# An antibody Fv against a Flavobacteriaceae DUF6678 protein

The starting design is an antibody Fv that sits across a helix and the neighbouring strands of its target, a DUF6678 family protein from Flavobacteriaceae.

Target sequence: MTKKSELYQIRKKEIRDSRIKETRNFIRSKSFSSLMNNHKWFQIFELIEEQQSEFELKTVRSFEIRKADSILELEKSSILIDNSGEFIEFLELEQITLKNTSELKSELNNLNVDFYEESDKIKIRGYSK

Starting design: VH: EVQLVQSGAEVKKPGASVKVSCKASGYNIEKKATYWVRQAPGQGLEWIGEIIPILGKTNFNEKFKSRATLTVDTSTSTAYLELSSLRSEDTAVYYCARGLSFSYWGQGTLVTVSS VL: DIQMTQSPSSLSASVGDRVTITCKASQNIDGFVAWFQQKPGKAPKGLIRSGNSLASGVPSRFSGSGSGTDFTLTISSLQPEDFATYYCQQIYSAPATFGQGTKVEIK

Predicted starting complex, target first:
């Protein structure tokens, strides 16, 4: 691990901690109800990694729809990275959008994950209002 | 078509080092964890460590931490395990795998350590 | 480190038998367990993802169950191709430790 890598990890942690705090405050102020936990999100992204799908996401604090990929790691954590290189935490996820396939639906049903179908897409929500 | 192709078998003497390569195709190696696992003859699976290049992150089984080095060359899409100060008990098949999903394993590299 | 205690270490069974293999974690791992099959001379093959979800292409006779600390792999009707060694692995925290394995042999 180089000195640049160490500094990157420190900066990443500080940004992550700030975004977690801001996200929790925002969710509380809007009285959003969580539909997911980190375990369930991890299971969904484990499934998506096997299917090799790039996906779209929306965070609770933005109207922007972003393309993203997942980086699964241990410690109950998953890191999502969008196409601009921004890291997204699971608790920030309002919604993800995936391609609609019968295999994906079958696996989501096996995981007891609620989803919405819209044409050629499947949507999975992290919060309800 | 995700594939992991490892370098060939190695025969080493005690005290030497070995460097096993694992070339990944069909995905971006920078954005995925690469696990290294070994299996001594007739024994179970032993997790050596992981590297996640985009995060600048490595983790090791403490047993190997002082002797193992994990690197990734993203320009060649190749992960490397280097194990130094080899002992006869390091004789094993060494596997790379794309972490967590484990549907994608290399074919294994036999490393034999004998005098 | 989280220890994964797998039992039995080996078993003998006949084609058509129901086979059960257990794995116990030394702490709560919130269902972050994976199961693998390995045949002699081959790399391990993933069977069960976390949350007891079957990996792609795995026959439905394989199932996982359990949460917390106690996990079970079940083969509902053993087939000739299922004689192999099976491993559990915790994927909760580093080091991502394996159970010691269960060899399933033909009776």
């Amino acid at each position: 691990m180089t000195k640049k890598s160490e500094l990157y990890q420190i900066r990443k942690k500080e940004i992550r901690d700030s975004r977690i705090k801001e996200t929790r405050n925002f969710i509380r102020s809007k009285s959003f109800s969580s539909l997911m936990n980190n375990h369930k999100w991890f299971q969904i992204f484990e499934l998506i990694e096997e299917q090799q799908s790039e996906f779209e996401l929306k965070t609770v604090r933005s109207f922007e729809i972003r393309k993203a990929d997942s980086i699964l790691e241990l410690e109950k954590s998953s890191i999502l990275i969008d196409n601009s290189g921004e890291f997204i935490e699971f608790l920030e996820l309002e919604q993800i959008t995936l391609k609609n396939t019968s295999e994906l639906k079958s696996e989501l049903n096996n995981l007891n994950v609620d989803f919405y179908e819209e044409s050629d897409k499947i949507k999975i929500r992290g919060y309800s209002k | 078509e995700v594939q992991l192709v490892q370098s060939g078998a190695e025969v080493k003497k005690p005290g030497a080092s070995v460097k096993v390569s694992c070339k990944a195709s069909g995905y971006n190696i920078e954005k995925k964890a690469t696990y290294w696992v070994r299996q001594a003859p007739g024994q179970g699976l032993e997790w050596i460590g992981e590297i996640i290049p985009i995060l600048g992150k490595t983790n090791f089984n403490e047993k190997f931490k002082s002797r193992a080095t994990l690197t990734v060359d993203t320009s060649t899409s190749t992960a490397y395990l280097e194990l130094s100060s080899l002992r006869s008990e390091d004789t094993a098949v060494y596997y790379c795998a794309r972490g967590l999903s484990f549907s994608y394993w290399g074919q294994g590299t036999l490393v034999t350590v004998s005098s | 480190d989280i220890q994964m205690t797998q039992s039995p270490s080996s078993l003998s069974a006949s084609v058509g038998d129901r086979v059960t293999i257990t794995c116990k974690a030394s702490q709560n791992i919130d269902g972050f367990v994976a199961w693998f099959q390995q045949k002699p001379g081959k790399a391990p093959k993933g069977l069960i993802r976390s949350g007891n979800s079957l990996a792609s292409g795995v026959p439905s006779r394989f199932s996982g169950s359990g949460s917390g600390t106690d996990f079970t792999l079940t083969i509902s009707s053993l087939q000739p191709e299922d004689f192999a060694t099976y491993y559990c692995q915790q994927i909760y925290s580093a080091p991502a430790t394996f159970g010691q394995g269960t060899k399933v042999e033909i009776k």

Numbering runs sequentially along each chain. Heavy-chain L100 in CDR-H3 lies against target F42, L72 and E73, while light-chain F32 and I91 also cover F42. Around this core, heavy-chain K32 and R98 pair with target E49, heavy-chain K57 with E73, and light-chain R49 with E50 and E107. All structures are models, and every gain, loss or tie in binding is computed rather than measured.

## Heavy-chain I54L and light-chain D30P

This pair leaves predicted binding about the same and is not kept. Heavy-chain position 54 in CDR-H2 only grazes the target with either side chain. The CDR-L1 proline gives up the aspartate's salt bridge to target K76, which suggests that bridge is dispensable.

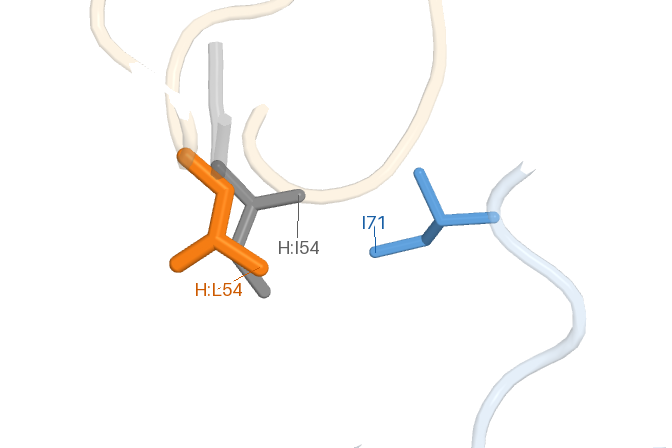
Heavy-chain I54L near target I71, with the old side chain gray, the new one orange and the target blue. Only one of the repeated predictions is pictured each time, with dashes for its possible hydrogen bonds; the discussion ignores those that don't recur across predictions.

## Heavy-chain K32E and L100N, light-chain D30W

The variant is expected to be a much weaker binder, and has no reliable pose to inspect. The charge reversal plausibly repels target E49, and asparagine is a polar substitute for a leucine against target F42. The tryptophan also removes the charge that paired with target K76.

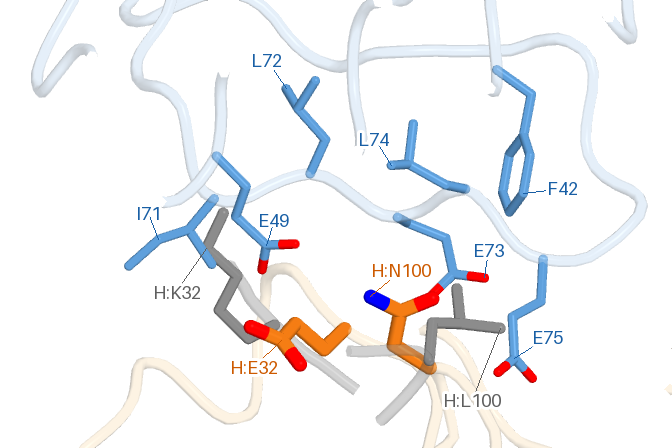
Heavy-chain L100N and K32E with target F42, E49 and I71 through E75.

## Heavy-chain K32R and L55Y

The modelled interaction gets stronger, making this the best design so far. In CDR-H1, arginine trades the salt bridge with target E49 for one with D69 and keeps the hydrogen bond to the S70 backbone. In CDR-H2, leucine lay on target I79 and F87; the broader tyrosine covers K12, I81 and F87. Either replacement could account for the gain.

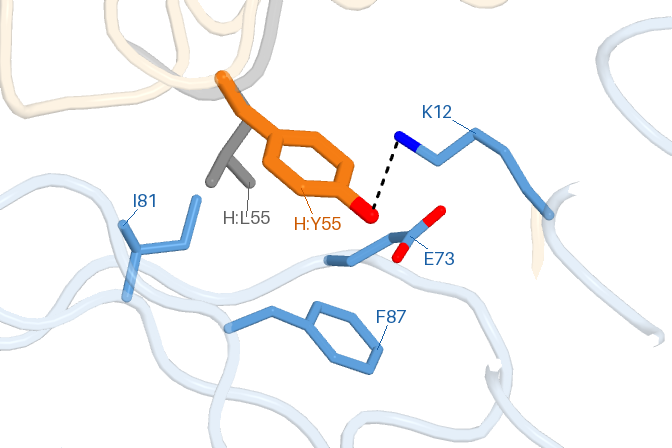
Heavy-chain L55Y with target K12, E73, I81 and F87.

## Heavy-chain A33N, light-chain F32Y and A96Y

Together these outperform the best design so far in silico, and are carried forward. Heavy-chain N33 rests on target L72 and hydrogen-bonds to the E73 backbone, where alanine made no stable contact. Light-chain Y96 in CDR-L3 reaches E73 too, and light-chain Y32 retains the ring contact with target H39 and F42. The added polar bonds probably help, though the pose also shifts.

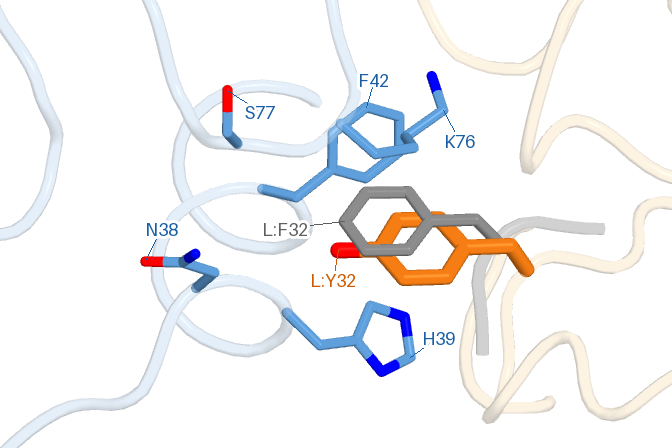
Light-chain F32Y with target N38, H39, F42, K76 and S77.

## Heavy-chain I52F and L100Q, light-chain G51H

This combination is a far poorer predicted binder. Heavy-chain L100 had been nestled among target F42, F45, E46, E49, I71 and E73, and glutamine keeps only F42. That loss seems the likeliest cause, since heavy-chain F52 adds target I81 to its L72 contact and light-chain position 51 remains marginal.

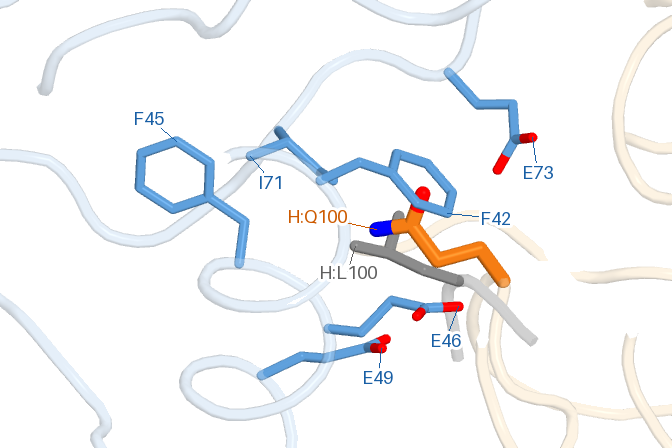
Heavy-chain L100Q with target F42, F45, E46, E49, I71 and E73.

## Heavy-chain R32Y, E50R and I54L

Predicted binding holds steady, and these are not adopted. Heavy-chain R50 gains a salt bridge to target E73, but Y32 gives up the hydrogen bond to the target D69 backbone and leans on E49. Heavy-chain position 54 exchanges target I81 for L72. Gains and losses may cancel.

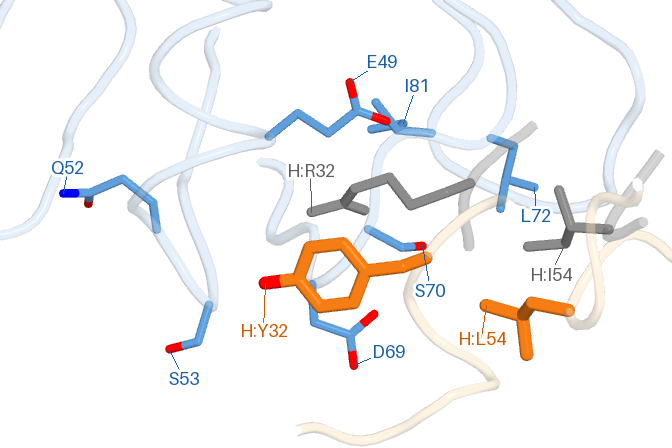
Heavy-chain R32Y and I54L with target E49, Q52, S53, D69, S70, L72 and I81.

## Heavy-chain N33M and light-chain S50L

The variant underperforms badly in silico. Methionine loses the asparagine's hold on target L72 and the E73 backbone. In CDR-L2, leucine still contacts target H39 and F42 but lacks the serine's hydrogen bonds to H39 and E46, and the pose moves. Both sites appear to suit small polar side chains.

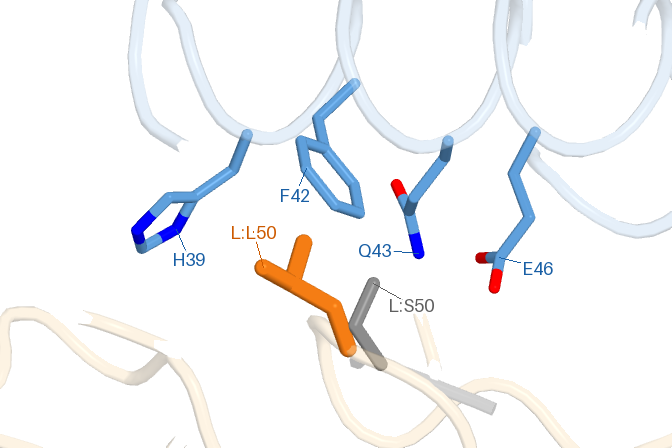
Light-chain S50L with target H39, F42, Q43 and E46.

## Heavy-chain R32I and L100Q, light-chain S53Y

Here the modelled interaction gets much weaker. Heavy-chain Q100 retains only target E49 from the leucine's surroundings, and heavy-chain I32 loses the bond to the target D69 backbone. Light-chain Y53 makes new contacts with target L47, E107 and L111, but any benefit at the rim seems outweighed.

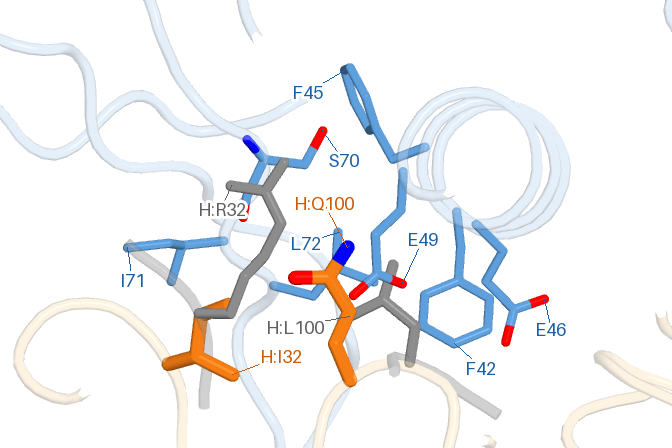
Heavy-chain L100Q and R32I with target F42, F45, E46, E49 and S70 through L72.

## Heavy-chain R32N and R98K, light-chain Y96K

This variant is expected to be a stronger binder and becomes the best design so far. Heavy-chain K98 forms a salt bridge with target E49, which the arginine was by now only brushing. Light-chain K96 turns a hydrogen bond with target E73 into a salt bridge, and heavy-chain K57 picks up E75. Heavy-chain N32 makes less contact than the arginine did, so better charge pairing is the more plausible explanation.

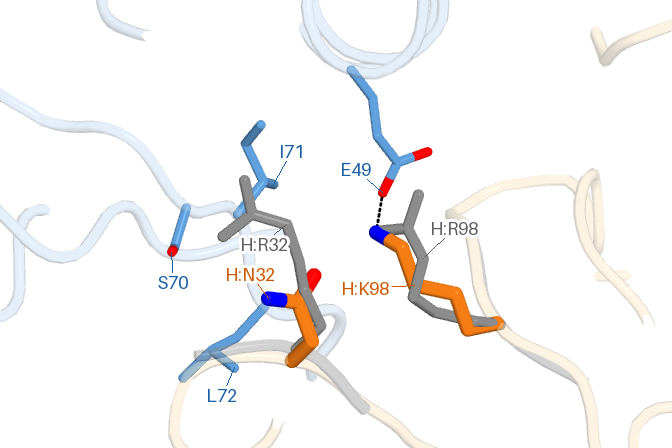
Heavy-chain R32N and R98K with target E49, S70, I71 and L72.

## Heavy-chain Y55L and L100R, light-chain K96A

The result is a much poorer predicted binder. Light-chain A96 cannot reach target E73, and heavy-chain L55 loses target Q9 and K12. Heavy-chain R100 keeps much of the leucine's packing and adds a salt bridge to target E49, yet the pose shifts and heavy-chain I52 and I54 lose target L72 and F87, respectively. An attractive new bridge need not improve the whole interface.

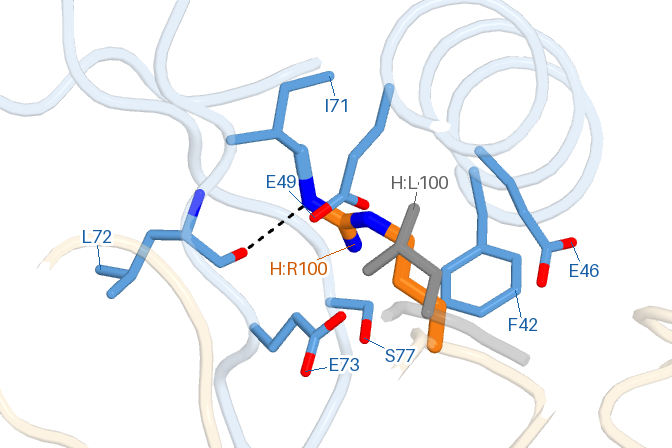
Heavy-chain L100R with target F42, E46, E49, I71, L72, E73 and S77.

## Heavy-chain Y55I, G56D and K98R

The modelled interaction gets weaker. Isoleucine touches target Y8 and F87 but gives up the tyrosine's K12 and L74 contacts. The backbone hydrogen bond from heavy-chain position 56 moves from target Q9 to S5. Arginine at heavy-chain 98 again fails to bridge to target E49, despite carrying lysine's charge.

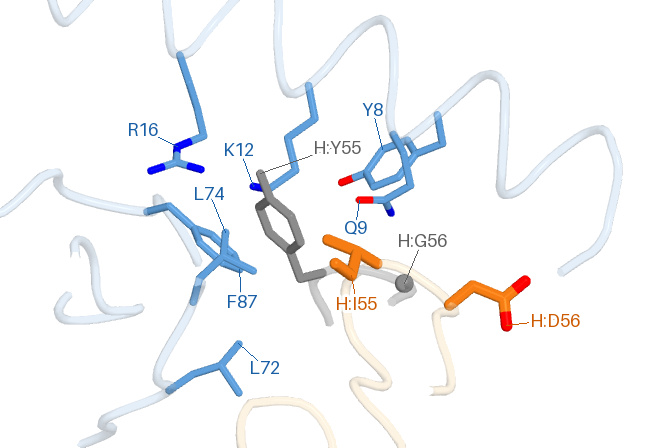
Heavy-chain Y55I and G56D with target Y8, Q9, K12, R16, L72, L74 and F87.

## Heavy-chain L100P and light-chain S56N

These two underperform in silico. Proline keeps only target F42 and, having no backbone NH, cannot donate the hydrogen bond that leucine's backbone made to E49. Light-chain N56 in CDR-L2 swaps a bond to target E103 for contact with E50. The thinner core is the more likely cause.

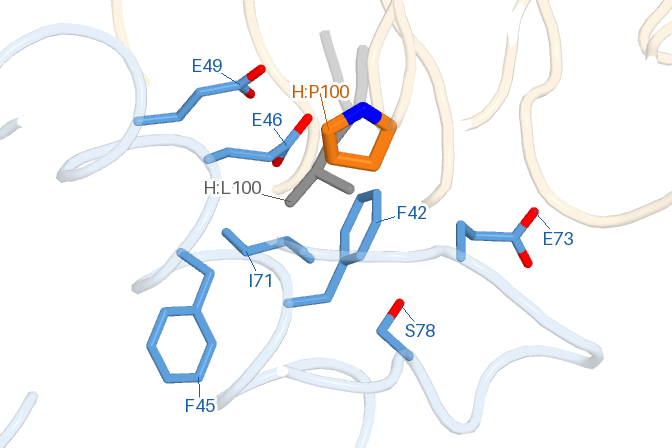
Heavy-chain L100P with target F42, F45, E46, E49, I71, E73 and S78.

## Heavy-chain N33A and K98R, light-chain G51A

This variant is expected to be a weaker binder. The heavy-chain reversions remove the hydrogen bond to the target E73 backbone and the salt bridge to E49. Light-chain A51 makes no lasting contact, while neighbouring S50 loses its hold on target H39 and F42. Any of these losses could contribute.

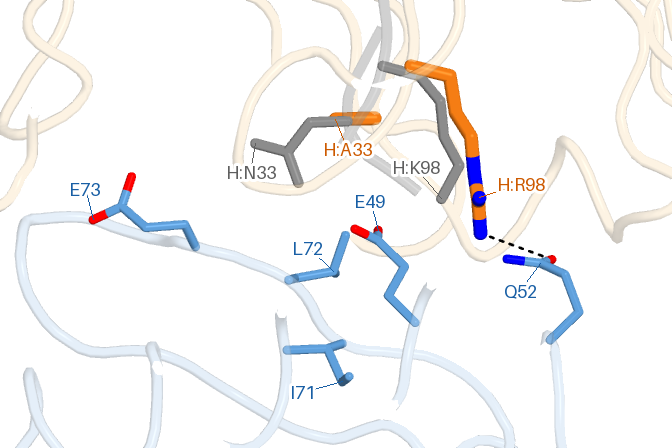
Heavy-chain N33A and K98R with target E49, Q52, I71, L72 and E73.

## Heavy-chain N32R and N33A, light-chain K96Y

Predicted binding falls sharply. Heavy-chain R32 gains a salt bridge to target E49 and a bond to the I71 backbone, but heavy-chain A33 and light-chain Y96 both let go of target E73. Tyrosine did reach E73 when heavy-chain N33 was present, hinting that these positions work together.

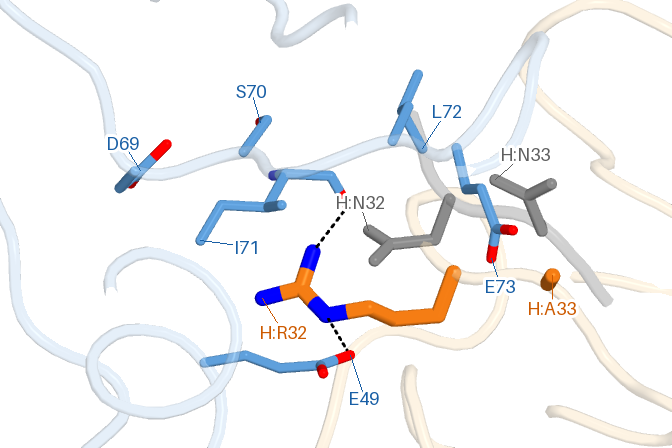
Heavy-chain N32R and N33A with target E49 and D69 through E73.

## Light-chain G31S and S56R

The pair performs about equally in silico and is not retained. Position 31 stays at the fringe of target H39. Arginine replaces the serine's hydrogen bond to target E103 with a salt bridge and also contacts E50, while light-chain S50 loses packing against target H39. The contacts do not clearly explain the tie.

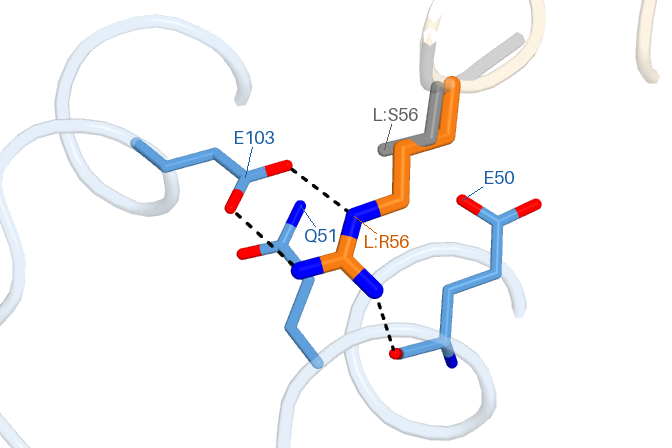
Light-chain S56R with target E50, Q51 and E103.

## Heavy-chain S101E and light-chain S56N

This is a far poorer predicted binder. Heavy-chain S101 in CDR-H3 hydrogen-bonded to target E46, and glutamate puts a like charge there, probably causing repulsion. Light-chain N56 loses the bond to target E103, and heavy-chain N33 disengages from target E73.

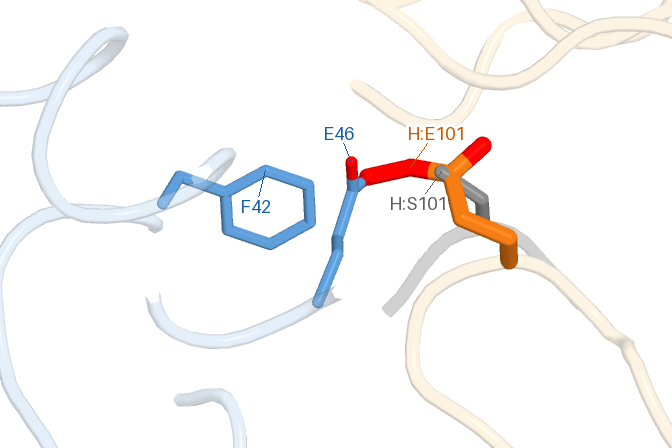
Heavy-chain S101E with target F42 and E46.

## The final design

The best design overall carries heavy-chain K32N, A33N, L55Y and R98K with light-chain F32Y and A96K. It is expected to be a much stronger binder than the starting design, and its interface is modelled with confidence.

Final design: VH: EVQLVQSGAEVKKPGASVKVSCKASGYNIEKNNTYWVRQAPGQGLEWIGEIIPIYGKTNFNEKFKSRATLTVDTSTSTAYLELSSLRSEDTAVYYCAKGLSFSYWGQGTLVTVSS VL: DIQMTQSPSSLSASVGDRVTITCKASQNIDGYVAWFQQKPGKAPKGLIRSGNSLASGVPSRFSGSGSGTDFTLTISSLQPEDFATYYCQQIYSAPKTFGQGTKVEIK

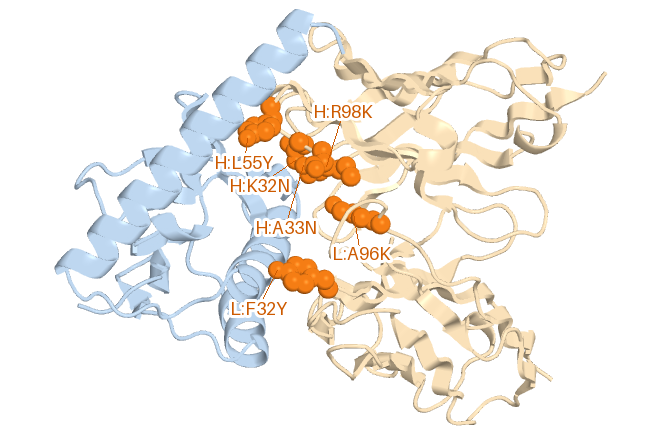
The final complex, with the target pale blue, the binder pale orange and side chains that differ from the start as orange spheres.

## What this target wants from a binder

The predictions favor a hydrophobic core ringed by partners for the target's glutamates, although no replacement was tested alone. Leucine at heavy-chain 100 carries that core against target F42, F45 and I71, with light-chain Y32 and I91 also covering F42. A second patch, around target L72, L74, I81 and F87, suits heavy-chain I52, I54 and an aromatic Y55.

Around these patches, the models prefer lysine at heavy-chain 98 for target E49 and at light-chain 96 for E73, alongside heavy-chain K57 for E75 and light-chain R49 for E50 and E107. Small hydrogen-bonding side chains fit the close approaches: heavy-chain N33 at the target E73 backbone, and heavy-chain S101 and light-chain S50 at target E46. Heavy-chain 32 and 54 and light-chain 56 appear more tolerant.

The predictions argue against polar, charged or proline replacements at heavy-chain 100, new acidic side chains facing target E46 or E49, and nonpolar substitutes for heavy-chain N33 or light-chain S50. Extra contacts at the rim are not expected to make up for losing the core or the hold on target E73.